Student: How does this 84-residue minibinder sit on its target, a bacterial carbohydrate kinase PfkB domain-containing protein?

Target: MQVVGLGQACLDYLGILRVYPEEDDKCELMDLHVQCGGPASTALVTLSRLGIQTSFLGSISDDPRGIEIVKGLKEEKVDSAFLKITHGYTSQFAFIAITEKGGNRTIFWHRGSVPHLRAGDVDLSPFSKAEILHVDGLMIEAAQEAARQARNRGLTVVMDAGTMREGSLELASLVDVLIASERFAEPFIGKVEAPEKALETLRQLGPKEVILTLGSKGSIGLSGEEIISQKAFPINAVDTTGAGDVYHGAYIYGLLQGWDMPECMRFASATSAIKCGEIGARKGIPHLEEIREFMTGK

Starting design: MNKKERREYREKLLEQAAEVRKTPEFPKFVERLTELLNLADGTGSDKLELQYLKDLREFLHEPGDFARILRDYIKLMEMEDYGN

Tutor: The structures and the shifts in binding are all predictions, not measurements. The binder's L14, F26, F29, L33, F66 and L70 gather around target P187 and F188. Its fourth helix runs past target M164 to E166, and its tail sets Y82 against the target's strands.

Student: Taking that as the parent sequence, what does Y82R do?

Tutor: It is predicted to destabilize the complex severely. The tyrosine hydrogen-bonds to target D12 and rests on A94, I96, I107 and W109, whereas the arginine variant cannot be placed reliably. That largely nonpolar surface probably suits a ring better than a flexible, charged chain.

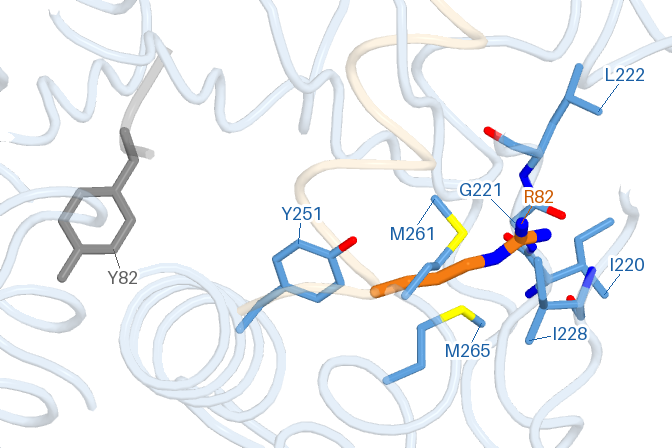
Y82R, with the variant overlaid on the parent's pose, showing the old side chain in gray, the new in orange and target residues including I220, L222 and Y251 in blue. Each close-up shows one of several predicted models, with close polar atoms joined by dashes; the text goes by what most predictions agree on, which may be fewer bonds.

Student: What about E49R, in the binder's third helix?

Tutor: The predicted effect is positive. The glutamate has no consistent partner, while the arginine lies against target R148. Arginines can stack, which may offset their repulsion, though the contacts leave the cause uncertain. E49R joins the parent sequence.

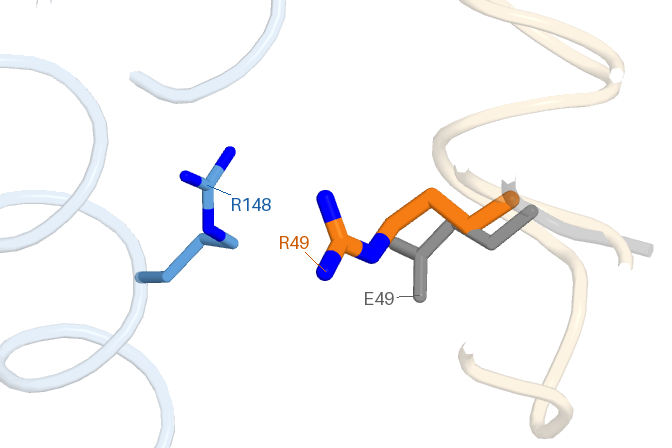
E49R beside target R148.

Student: And F66L/D81F?

Tutor: This variant is a far poorer predicted binder, with no dependable placement. In the parent, binder F66 covers target P187 and F188, and binder D81 forms a salt bridge with target R165. Losing the ring, the charge or both could be responsible.

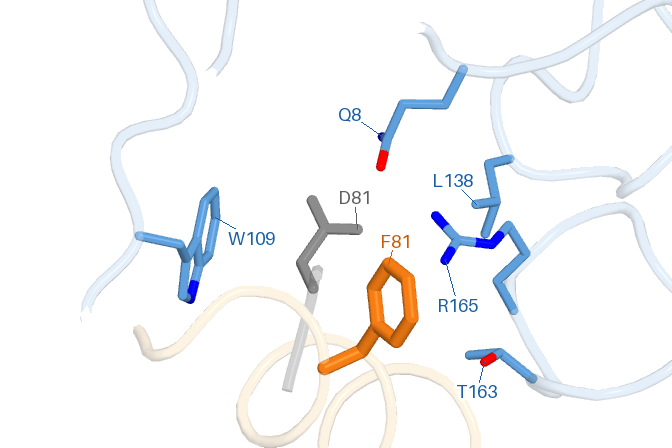
D81F among target Q8, W109, L138, T163 and R165.

Student: How does L56F fare, in the third helix?

Tutor: It is predicted to weaken binding. Leucine touches target E170, and phenylalanine reaches L169 as well. The added contact doesn't explain the decline; perhaps the rigid ring fits less comfortably. Leucine stays.

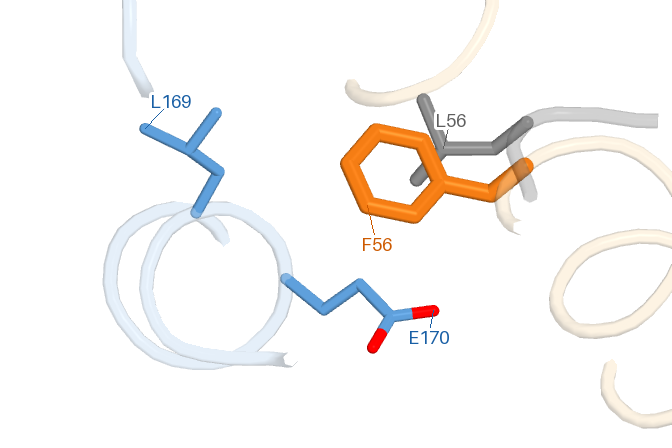
L56F with target L169 and E170.

Student: What happens with V30M, in the second helix?

Tutor: It is predicted to stabilize the complex. Valine only grazes target F188 and Q204, while methionine settles against both, so its longer, flexible chain plausibly fills a gap beside the hydrophobic patch. V30M is carried forward.

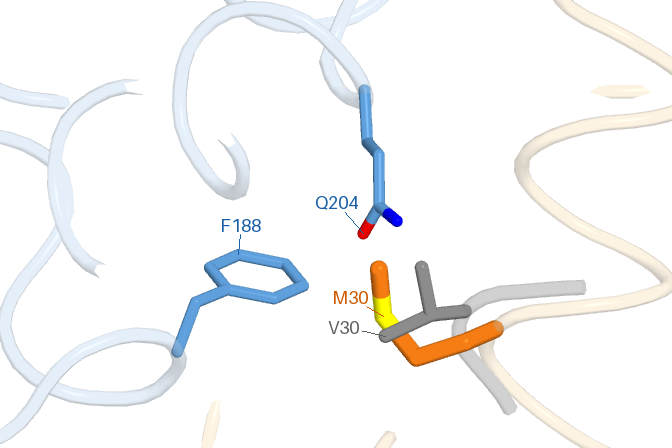
V30M with target F188 and Q204.

Student: And L33S, a turn along that helix?

Tutor: It is predicted to be very harmful. Leucine leans on target F188, but serine holds no lasting contact, and binder F29 also comes away from that ring. A small polar residue probably undermines the hydrophobic cluster there, so the parent keeps leucine.

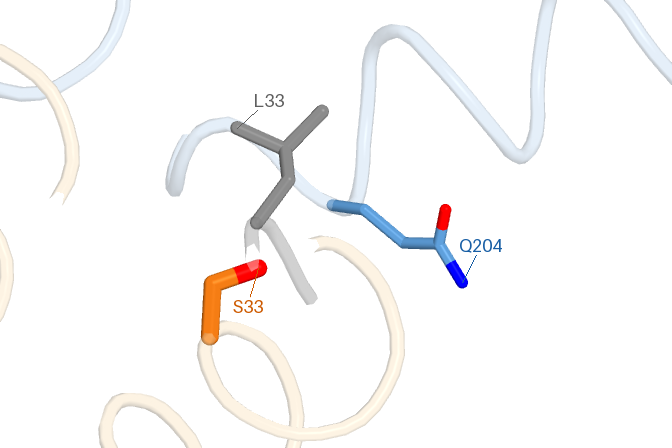
L33S near target Q204, with the parent binder overlaid on the variant's pose.

Student: What does M77T do in the fourth helix?

Tutor: Its predicted effect is negative. Methionine contacts target R183, whereas threonine contacts T163, and binder L14, A17 and F29 lose contacts with the target's P187 and F188 patch. A short, beta-branched residue is less suited to a helix and may alter how the binder sits. Methionine is retained.

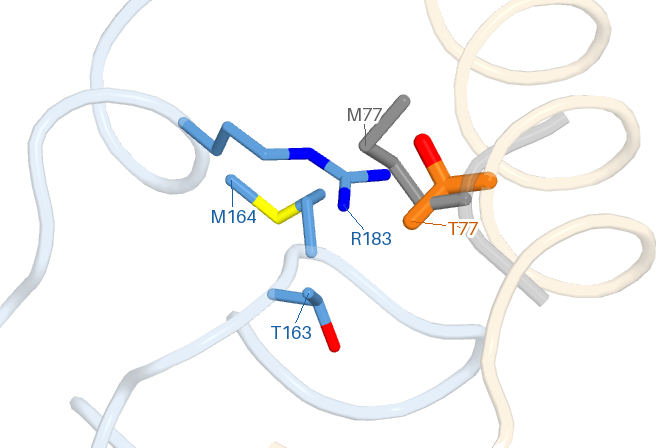
M77T with target T163, M164 and R183.

Student: What about A40I/D41R, in the second helix?

Tutor: Together they are predicted to strengthen binding. Position 40 only brushes the target with either side chain. At 41, the salt bridge to target R151 goes, but arginine keeps the backbone hydrogen bond, lies along R151 and adds hydrogen bonds to the backbone of target S173 and V175. These may outweigh the repulsion between like charges, although neither change is tested alone. Both enter the parent sequence.

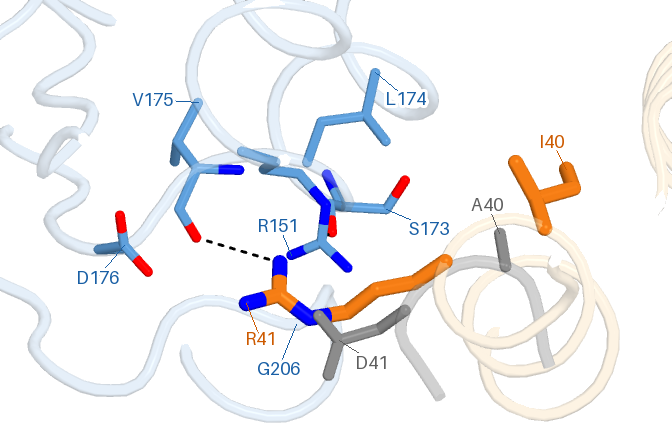
A40I/D41R with target R151, S173, L174, V175, D176 and G206.

Student: And R57K, in the third helix?

Tutor: Predicted binding is essentially unchanged. Neither side chain engages the target consistently in this comparison, and the charge is preserved. The parent keeps arginine.

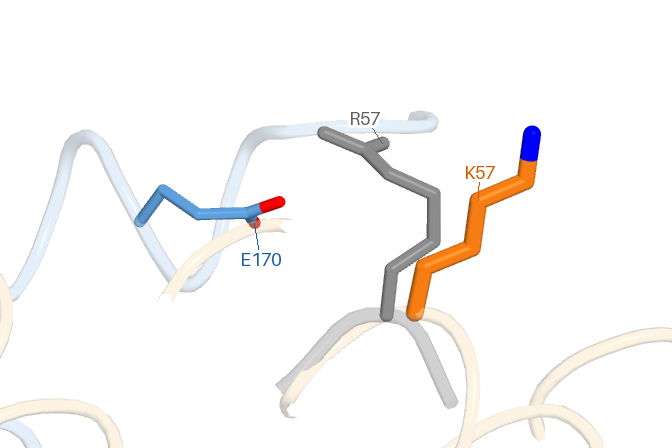
R57K near target E170.

Student: What about N84T, at the binder's C-terminus?

Tutor: It is predicted to be harmless, without being helpful. Asparagine nestles against target P39, L138, D160 and G162, hydrogen-bonding to R165 and the backbone of D136 and D160. Threonine retains target L138 and R165 and picks up R111 and H116. The tail seems to have a comparable alternative arrangement, and the change is not kept.

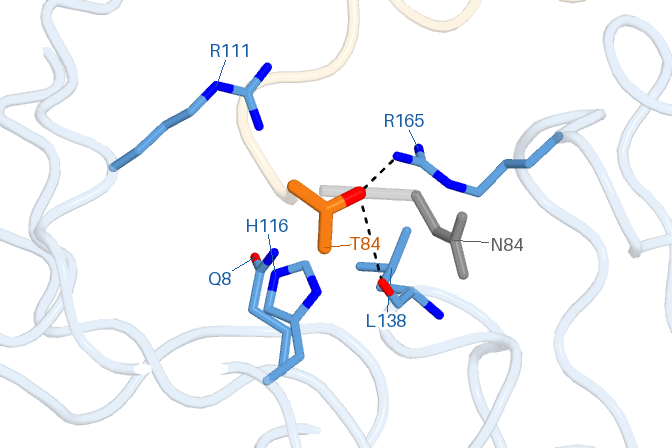
N84T with target Q8, R111, H116, L138 and R165, the parent binder overlaid on the variant's pose.

Student: How does R7E, in the first helix, turn out?

Tutor: The predicted effect is neutral. Neither residue makes a persistent target contact, which probably explains why reversing the charge matters so little. The parent stays as it is.

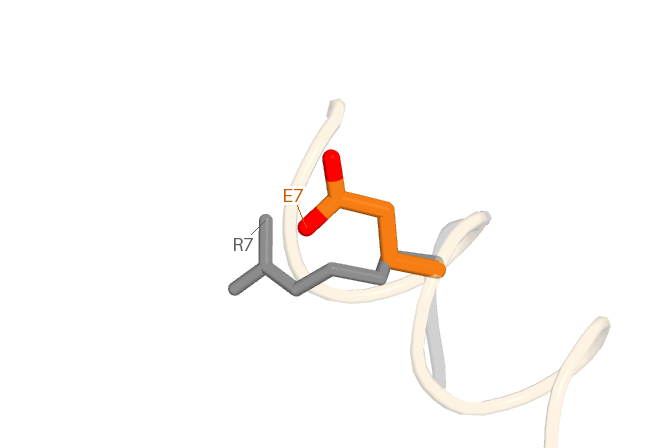
R7E, with no target residue near enough to draw.

Student: And L37V, in the second helix?

Tutor: This variant is a better predicted binder. Valine touches target S173 and L205, just as leucine does. Nearby, binder I40 now rests on target S173 and binder R41 hydrogen-bonds to the backbone of target G206, although binder L33 loses its contacts and R41 no longer lies along target R151. The smaller side chain may let this part of the helix settle closer. L37V is adopted.

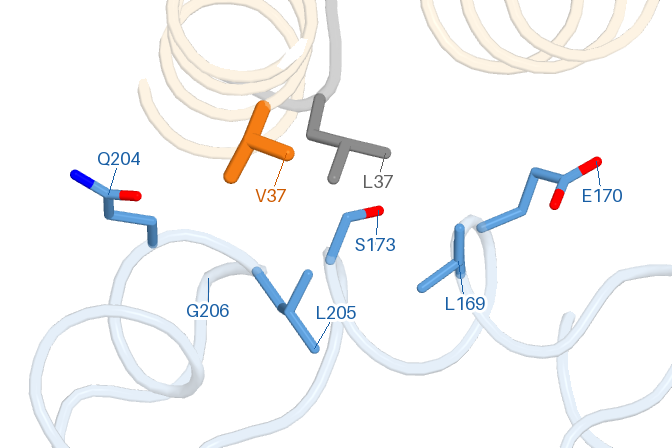
L37V among target residues including S173, Q204, L205 and G206.

Student: What does T34V/R57K do?

Tutor: The pair is predicted to leave binding about the same. In the second helix, valine makes fuller contact with target Q204 than threonine does. Binder R57 forms salt bridges with target E166 and E170 in the current parent, while lysine merely touches E170. The effects may cancel, or both may be small. Neither change is kept.

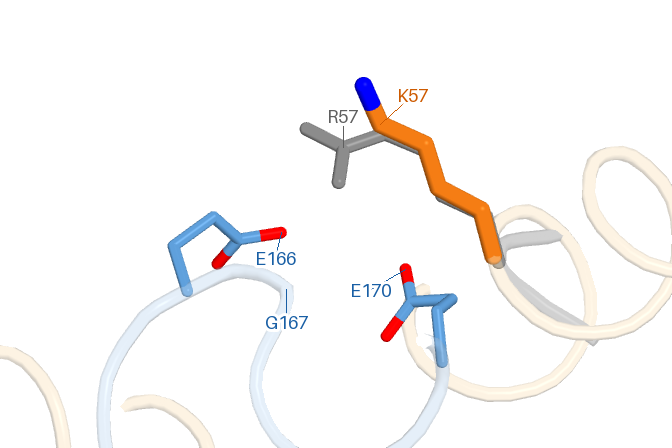
R57K with target E166, G167 and E170.

Student: And F66Y/L70W, in the fourth helix?

Tutor: They are predicted to destabilize the complex. Binder F66 and L70 both press on target P187 and F188. Tyrosine instead hydrogen-bonds to the backbone of target P187, while tryptophan keeps leucine's contact with target M164 and shifts toward L169. Uncovering the hydrophobic patch is a likely cost, but it cannot be assigned to either change alone.

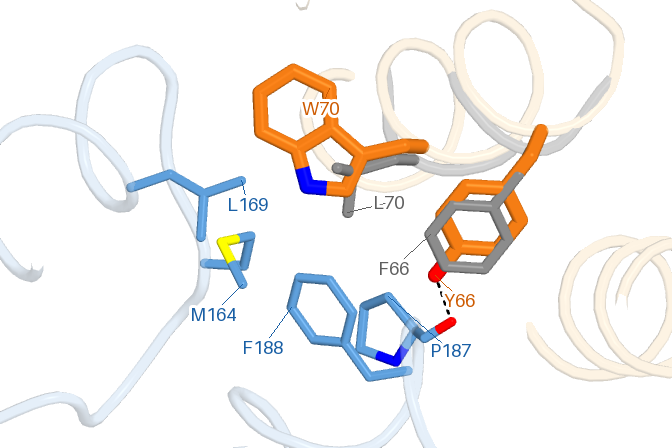
F66Y/L70W with target M164, L169, P187 and F188.

Student: Which design ranks highest overall?

Tutor: The one carrying V30M/L37V/A40I/D41R/E49R. It is a far better predicted binder than the start, with a confidently modelled interface.

Its sequence: MNKKERREYREKLLEQAAEVRKTPEFPKFMERLTELVNLIRGTGSDKLRLQYLKDLREFLHEPGDFARILRDYIKLMEMEDYGN

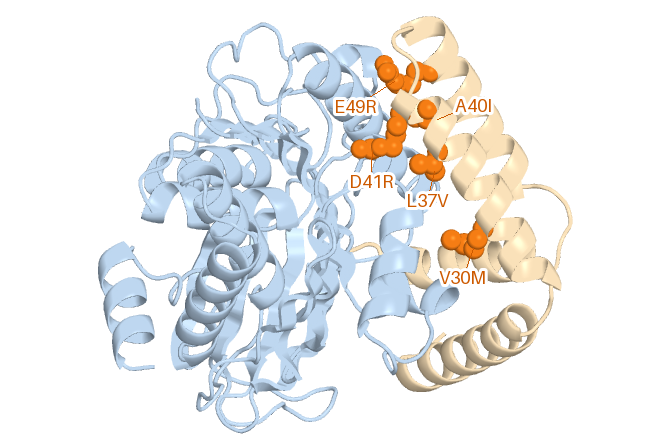
The whole final complex, with the target pale blue, the binder pale orange and side chains that differ from the start as orange spheres.

Student: So what does this target want from a binder?

Tutor: The predictions favor nonpolar cover over target P187 and F188, supplied by binder L14, F26, M30, F66 and L70. They also favor leucine over serine at binder 33, perhaps to support the fold, since its direct contacts are absent from the best design. In the binder's tail, they favor tyrosine at 82 against the target's strands. Binder D81 pairs with target R165, though its contribution is not isolated.

Around target S173, the preferred binder combination is a compact valine at 37, isoleucine at 40 and an arginine at 41 that reaches the target's backbone. Arginine is also favored over glutamate at 49, despite nearby target arginines, so charge alone is a poor guide. Binder positions 7, 34, 57 and 84 tolerate the changes tried.

The predictions argue against arginine at 82, small polar residues at 33 or 77, phenylalanine at 56, and the pairs F66L/D81F and F66Y/L70W.